Nanobody variants against a plasmid stabilization system protein

The starting design is a nanobody (VHH) of 119 residues that sits on a mostly helical face of a plasmid stabilization system protein from Planctomycetota. All structures and binding effects here are computed rather than measured, and may be mistaken.

Target sequence: MAEVVYAPEADDDLESIVGYIARDKPTAAREWLLKLRETCETIATQSGVGEERKGFGIPGCSSFSVGQYVVFFRPIEGGIEVSRVIHGSRDM

Starting nanobody: EVQLLESGGGEVQPGGSLRLSCAASGFTFSDAFMSWYRQAPGKQREWVSVIYRKGRTEYAESVKGRFTISRDNAKNTLYLQMSSLRAEDTAVYYCAKIAIEDLELDIYWGQGTLVTVKP

Structure prediction before any mutation:
Amino acid sequence: MAEVVYAPEADDDLESIVGYIARDKPTAAREWLLKLRETCETIATQSGVGEERKGFGIPGCSSFSVGQYVVFFRPIEGGIEVSRVIHGSRDM
Amino acid sequence: EVQLLESGGGEVQPGGSLRLSCAASGFTFSDAFMSWYRQAPGKQREWVSVIYRKGRTEYAESVKGRFTISRDNAKNTLYLQMSSLRAEDTAVYYCAKIAIEDLELDIYWGQGTLVTVKP
Repeated sequence: MAEVVYAPEADDDLESIVGYIARDKPTAAREWLLKLRETCETIATQSGVGEERKGFGIPGCSSFSVGQYVVFFRPIEGGIEVSRVIHGSRDM
Repeated sequence: EVQLLESGGGEVQPGGSLRLSCAASGFTFSDAFMSWYRQAPGKQREWVSVIYRKGRTEYAESVKGRFTISRDNAKNTLYLQMSSLRAEDTAVYYCAKIAIEDLELDIYWGQGTLVTVKP
């Protein structure tokens, strides 16, 4: 059973993203969050998925995209830890 | 059961002020981010403002500078202080709870309170 853990900063990122999408399109916000969960659960069962990202200040960090957002994560015992979820551009 | 009950609506002259309240029950209020929406007759519901769990606020451009969202976690109550009201602010105002639990999104709506700004 693979585990997905969300760092406090990632929880804040998710709140902000969901709040933004749900302003106009609550159904889209629900769909985006479901896709995020499914993707993270898949990655937690598969080592080596994603692109390694040195230079972001998180050793061993990898990333994967969900829609227009990039999920940063690292391996942990029994799964992954999601560290940040950031819009693919600098403006969010 | 989540319950959201809006109050404070009424008739007001242009330039006037009102404070809306939303009494919340059936959930841990401090764990939710809360929003106000409004729906004018014949129009789609539109977002007005949000207050996040840590207190950060955002406003629709049409109300920025005139409306202030706030929350009182001790009283489980969400507020919208409206000032410099205009005819185009006439609408039914809805309180909304938006929650993320186990990465699932739940949205709950109140019944609404009517604000009428007389021309």

Numbering runs sequentially along each chain, not by an antibody scheme. In CDR1, Phe33 lies against target Glu15 and Gly19. CDR2 meets the same helix: Tyr52 rests on Glu15, Arg53 and Lys54 form salt bridges with Glu15 and Asp12 respectively, and Arg56 hydrogen-bonds to Ser16. From the framework, Tyr37 bonds to the backbone of target Ala22, and Trp47 leans on target Arg23. CDR3 spreads Ile100, Leu103, Leu105 and Ile107 over a largely nonpolar surface that includes target Leu14, Val18, Pro26 and Leu33, while its Glu104 pairs with target Arg37. Each round makes substitutions in the parent, meaning the best design so far, and is judged against it.

Round 1 makes R56K in CDR2, and the prediction is that binding stays about the same. Arg56 donates a hydrogen bond to target Ser16, whereas the shorter lysine keeps the charge but finds no lasting partner. That bond therefore seems to contribute little. The parent keeps Arg56.

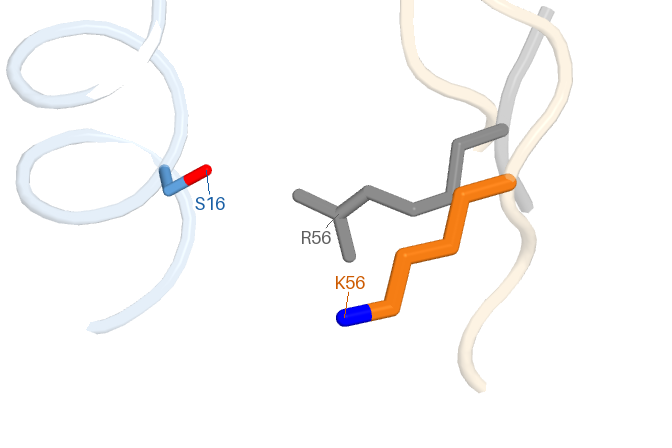
R56K beside target Ser16, with the old side chain in gray, the new one in orange and the target in blue. These views use one predicted model apiece and draw its polar contacts as dashes; the text goes by what most predictions agree on, which may be fewer bonds.

Under F33R, in round 2, the predicted affinity moves sharply downward. The CDR1 ring covers target Glu15 and Gly19, but with arginine the complex cannot be placed reliably. Glycine has no side chain and leaves the helix surface open to close packing, so a charged group may be costly to bury here, even with a glutamate nearby. Phe33 stays.

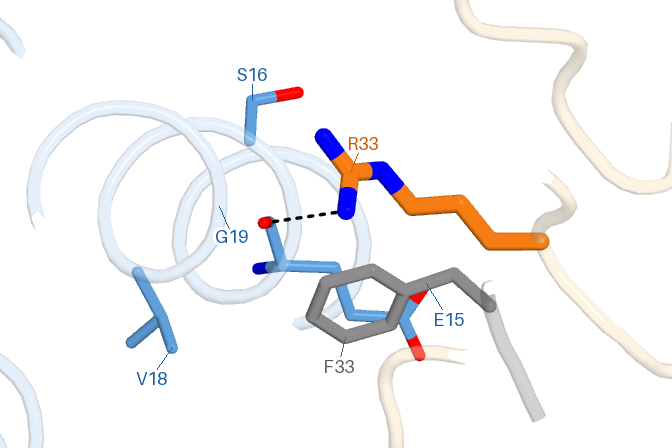
F33R with target Glu15, Ser16, Val18 and Gly19.

Round 3 examines F33D, and the computed result is a large loss of binding relative to the parent. Again no dependable binding geometry emerges. Aspartate is probably too short and polar to replace the ring over target Gly19, and it would bring a negative charge close to Glu15. The substitution is dropped.

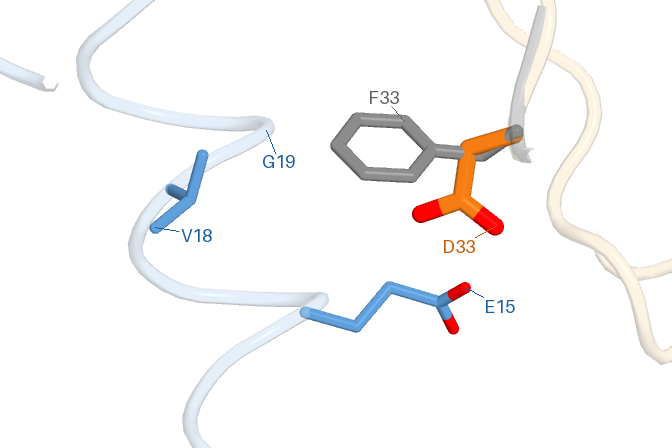
F33D laid onto the parent's pose, with target Glu15, Val18 and Gly19.

In round 4, the binder bearing D102N is predicted to perform like the parent. Asp102 in CDR3 only grazes target Arg37. With asparagine there is a backbone hydrogen bond to that residue, and binder Lys54 also settles against target Asp12. Neither these additions nor the lost charge seems to matter much on balance, and Asp102 is retained.

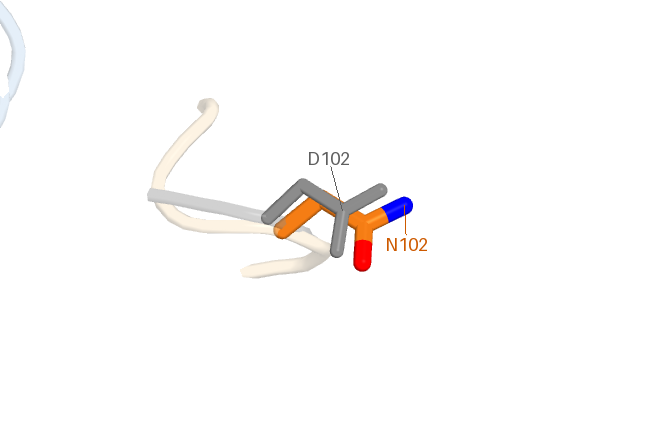
D102N, with no target residue near enough to be drawn.

Round 5 makes L105F in CDR3, and the expectation is that it strengthens binding. Leu105 touches target Val18, Ala29 and Arg30, with a backbone hydrogen bond to Arg30. Phenylalanine lacks that bond in this model, but keeps the packing and extends it to Ala22 and Pro26. Elsewhere, binder Ile107 lets go of Pro26, while Ile100 gains target Glu15 and Leu103 gains target Leu14. The broad ring likely fills the nonpolar space between the target's helices more completely. This variant becomes the parent.

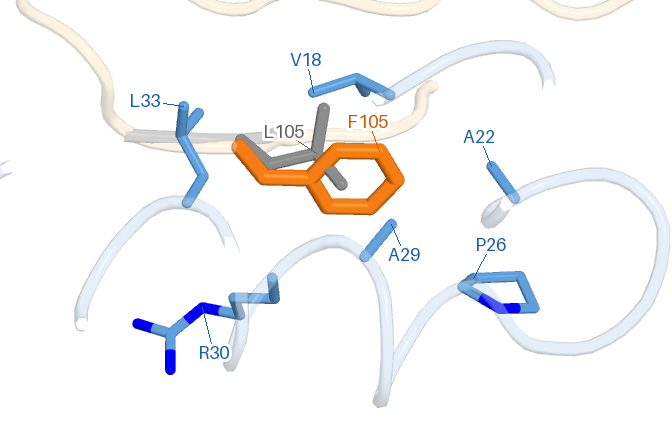
L105F among target Val18, Ala22, Pro26, Ala29, Arg30 and Leu33.

Under L103V, in round 6, the modelled affinity hardly moves. Leu103 in CDR3 reaches target Tyr6, Leu14, Leu33 and Arg37, while the shorter valine holds no consistent contact. Binder Phe33 picks up target Val18. Either that compensates, or the leucine's packing is worth less than it appears. The parent is unchanged.

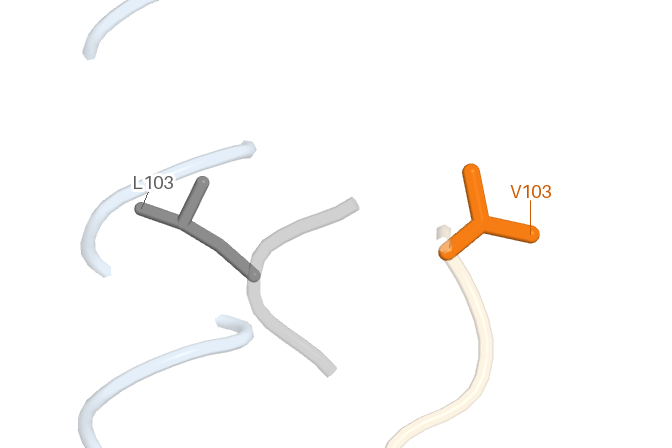
L103V with the old binder laid onto the new pose and no target residue near enough to be drawn.

Round 7 tests Y52F in CDR2, and the result is a predicted loss of binding. Both rings lie against target Glu15 and Ser16, so the local contacts do not explain it. Farther away, binder Ile100 and Leu103 lose target Leu14, and binder Asp106 gains a salt bridge to target Arg30. The hydroxyl may suit these polar surroundings, and Tyr52 stays.

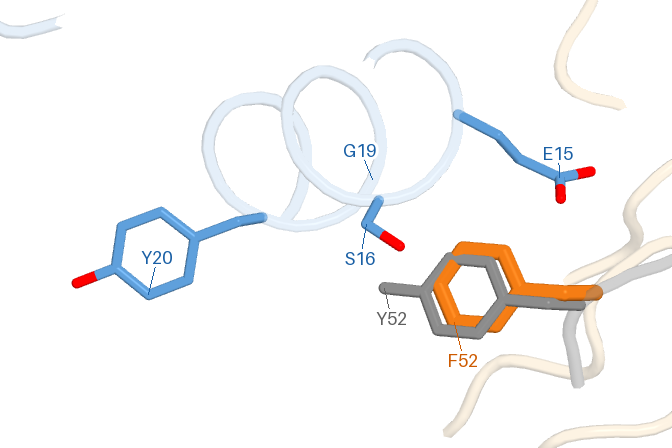
Y52F with target Glu15, Ser16, Gly19 and Tyr20.

In round 8, the binder bearing L103F underperforms the parent in the prediction. The ring keeps target Tyr6, Leu33 and Arg37 but trades Leu14 for Val4. Binder Ile100 also loses target Leu14 and Glu15, although Asp106 pairs with target Arg30. A plausible reading is that extra bulk at 103 disturbs the seating of the neighboring loop residues. The substitution is not kept.

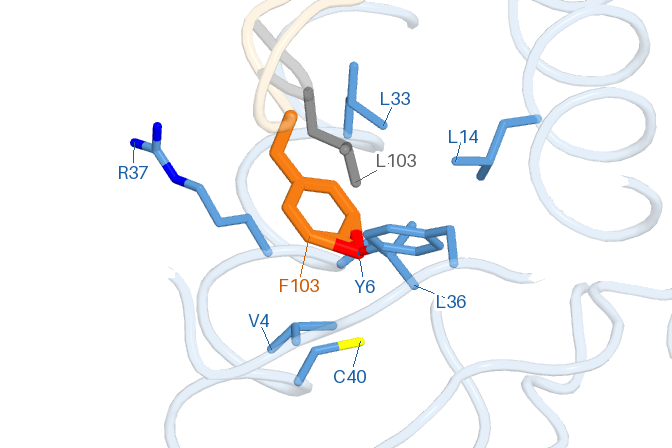
L103F with target Val4, Tyr6, Leu14, Leu33 and Arg37.

Round 9 makes F33Y, and the prediction is that it greatly weakens binding. Adding just a hydroxyl to the ring that covers target Glu15 and Gly19 leaves the complex without a trustworthy pose. Taken with arginine and aspartate, this suggests a close-fitting site that accepts polar groups poorly. The parent stands.

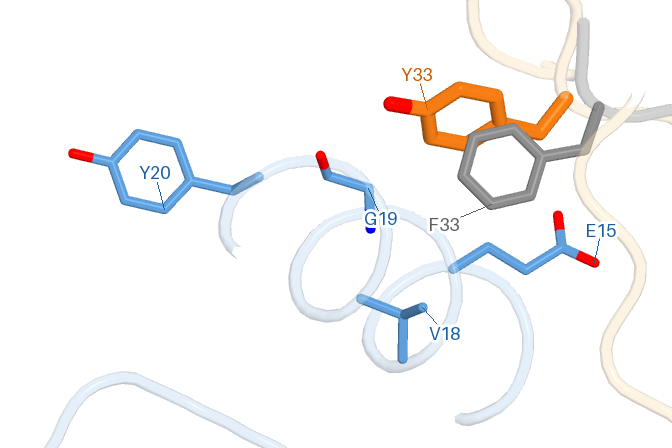
F33Y with target Glu15, Val18, Gly19 and Tyr20.

Under F33M, in round 10, the computed affinity moves upward. Methionine rests on target Glu15 and Gly19 just as phenylalanine does, so no new partner accounts for the gain. It is also nonpolar, but slimmer and more flexible, and may follow the helix surface more closely. Met33 joins Phe105 in the parent.

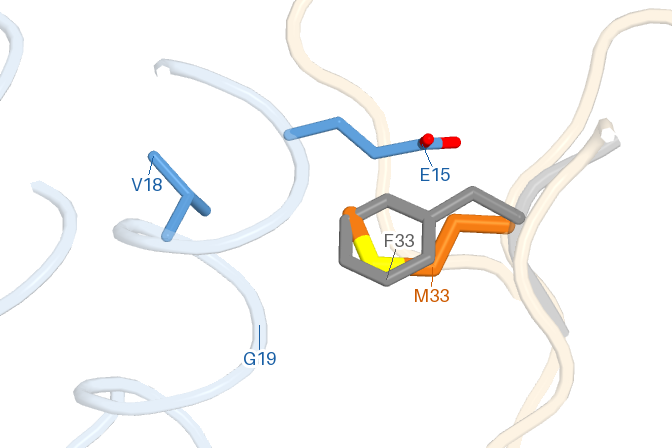
F33M with target Glu15, Val18 and Gly19.

Round 11 examines L103P/F105L, and the modelled result is a loss of binding relative to the parent. Pro103 gives up the leucine's contacts with target Tyr6, Leu14, Leu33 and Arg37 and merely brushes Leu34. Leu105 has a backbone hydrogen bond to target Arg30, but packs against Leu33, Leu34 and Arg37 instead of the ring's site around Val18, Ala22 and Pro26. Binder Glu104 loses its salt bridge, and the contacts of Met33, Tyr37 and Tyr52 shift too. The loop appears to be reseated, though the cost cannot be divided between the substitutions. Neither is kept.

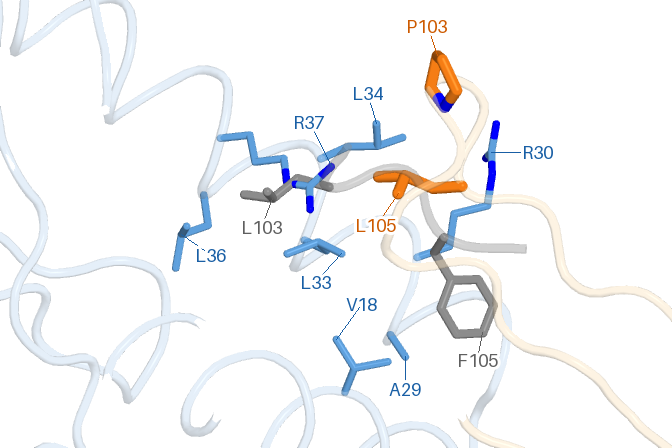
L103P/F105L with target Val18, Ala29, Arg30, Leu33, Leu34 and Arg37.

In round 12, the binder bearing L103V/E104I is predicted to outperform the parent. Val103 here touches target Tyr6, Leu33 and Arg37, missing only Leu14 among the leucine's partners. Ile104 replaces the salt bridge to Arg37 with packing, which is reasonable because arginine has a nonpolar stalk beneath its charged tip, and exposed salt bridges often gain little over contact with water. L103V alone is about neutral in an earlier parent, but E104I is not isolated, so the gain belongs to the pair. Both are carried forward.

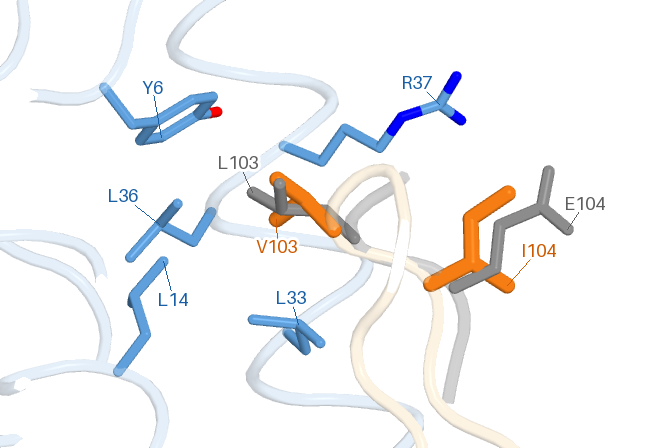
L103V/E104I with target Tyr6, Leu14, Leu33, Leu36 and Arg37.

Round 13 makes V103F/F105W, and the expectation is that binding weakens greatly. Phe103 gains target Leu14 but loses Leu33, while Trp105 gains Leu33 but loses Ala22. Binder Ile100 comes off Leu14, as it does with Phe103 in round 8. Enlarging both side chains may crowd the loop, although neither can be blamed alone. The parent keeps Val103 and Phe105.

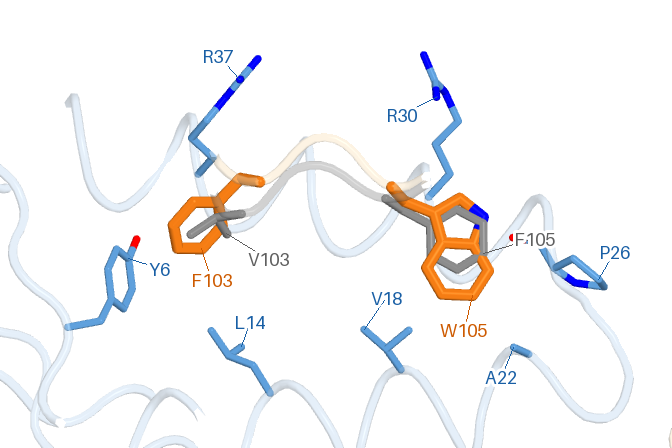
V103F/F105W with target Tyr6, Leu14, Val18, Ala22, Pro26, Arg30 and Arg37.

Under I100P, in round 14, the predicted affinity falls steeply. Ile100 in CDR3 spans target Leu14, Glu15, Val18 and Leu33. Proline retains only Val18 and adds a backbone hydrogen bond to Arg37. Binder Val103 loses target Leu33 and Arg37, and Tyr52 loses Ser16, while new packing by binder Met33, Tyr37 and Phe105 evidently fails to compensate. Proline probably both removes reach and constrains the loop backbone. Ile100 stays.

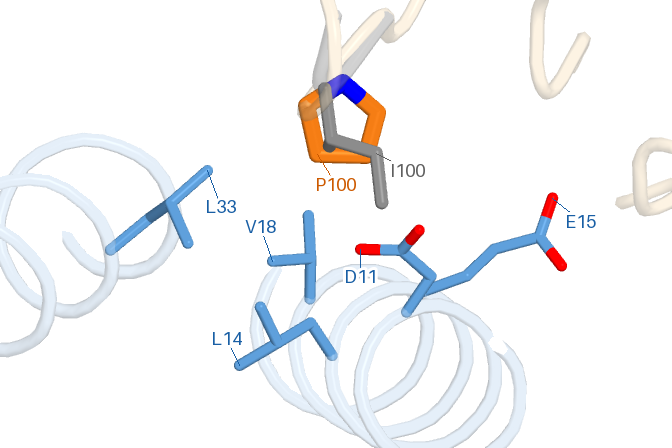
I100P with target Asp11, Leu14, Glu15, Val18 and Leu33.

Round 15 tests I100Y/F105Y, and the computed result is a large loss of binding. Tyr100 hydrogen-bonds to target Asp11 and keeps Glu15 and Leu33, but leaves Leu14 and Val18. Tyr105 exchanges target Ala22 and Pro26 for Leu33 and a backbone bond to Arg30. Binder Ile107 regains Pro26, but Arg53 loses a salt bridge to target Asp12 and Ile104 parts from Arg37. The new hydrogen bonds seem a poor exchange for nonpolar fit, with each tyrosine's share unknown. Both are dropped.

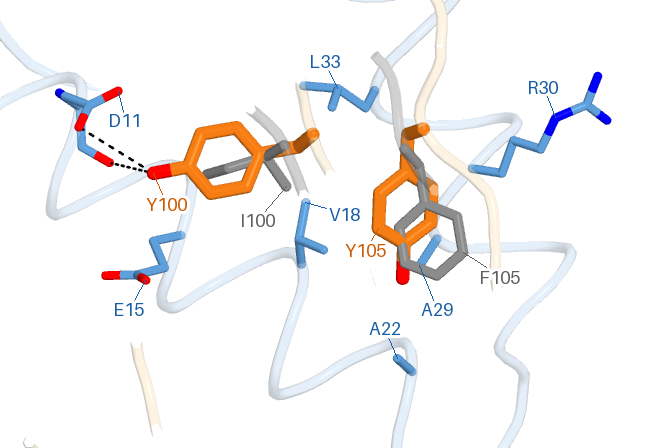
I100Y/F105Y with target Asp11, Glu15, Val18, Ala22, Ala29, Arg30 and Leu33.

In round 16, the binder bearing F105L is modelled to underperform the parent. Leucine holds target Val18, Ala29 and Arg30 and makes the backbone bond to Arg30, but no longer reaches Ala22 or Pro26. Binder Ile100 also loses target Glu15. This mirrors round 5 and supports the inference that the ring's wider coverage matters. Phe105 is retained.

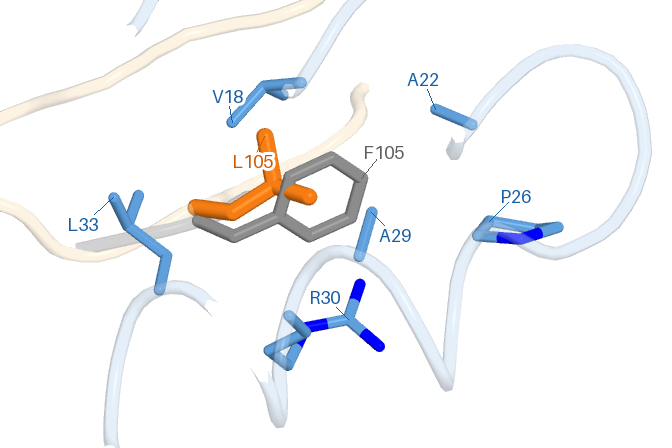
F105L among target Val18, Ala22, Pro26, Ala29, Arg30 and Leu33.

Round 17 makes I100V, and the prediction is that it weakens binding. Valine keeps the branched, nonpolar character and still meets target Val18 and Leu33, but with one carbon fewer it falls short of Leu14 and Glu15. No other contact changes, which points to the isoleucine's reach as the useful feature. The parent keeps Ile100.

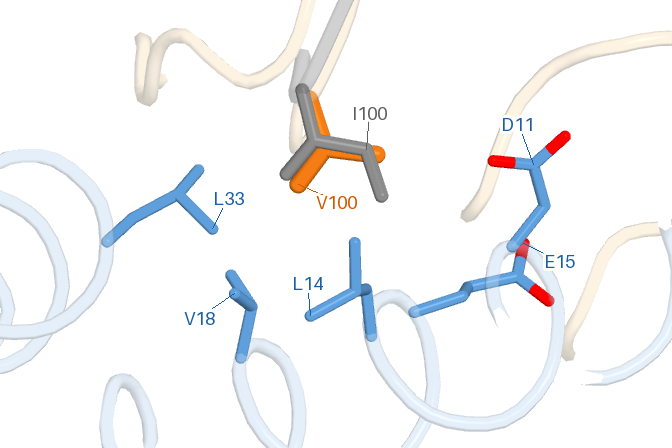
I100V with target Asp11, Leu14, Glu15, Val18 and Leu33.

The best design overall is the round 12 variant, which carries F33M/L103V/E104I/L105F relative to the start. It ranks far above the starting design in predicted binding, and its interface is modelled with moderate confidence.

Final nanobody: EVQLLESGGGEVQPGGSLRLSCAASGFTFSDAMMSWYRQAPGKQREWVSVIYRKGRTEYAESVKGRFTISRDNAKNTLYLQMSSLRAEDTAVYYCAKIAIEDVIFDIYWGQGTLVTVKP

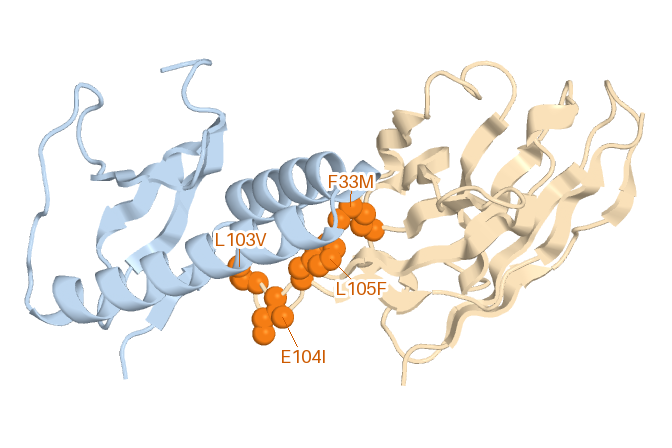
The whole final complex, with the target in pale blue, the binder in pale orange and the side chains of F33M/L103V/E104I/L105F as orange spheres.

The predictions favor a binder that meets this target with well-sized nonpolar side chains at positions 33, 100 and 105. Over target Glu15 and Gly19, position 33 does best with methionine, ahead of phenylalanine, while arginine, aspartate and tyrosine are strongly disfavored. Position 100 favors isoleucine, which reaches target Leu14 as well as Val18 and Leu33, over valine and especially proline. Position 105 favors phenylalanine, extending to target Ala22 and Pro26, over leucine. Tyrosine at 100, proline at 103 and tyrosine or tryptophan at 105 appear only in pairs that rank lower, so their individual effects remain open.

Beside target Arg37, the predictions favor Val103 together with Ile104 and disfavor a phenyl ring at 103. In CDR2 they prefer tyrosine to phenylalanine at 52, whereas R56K there and D102N in CDR3 make little difference. Binder Arg53 and Lys54 face the acidic patch of target Asp12 and Glu15, and binder Tyr37, Trp47 and Glu58 gather around target Ala22 and Arg23. These contacts are present in the final model and are reasonable to preserve, though no substitution tests them.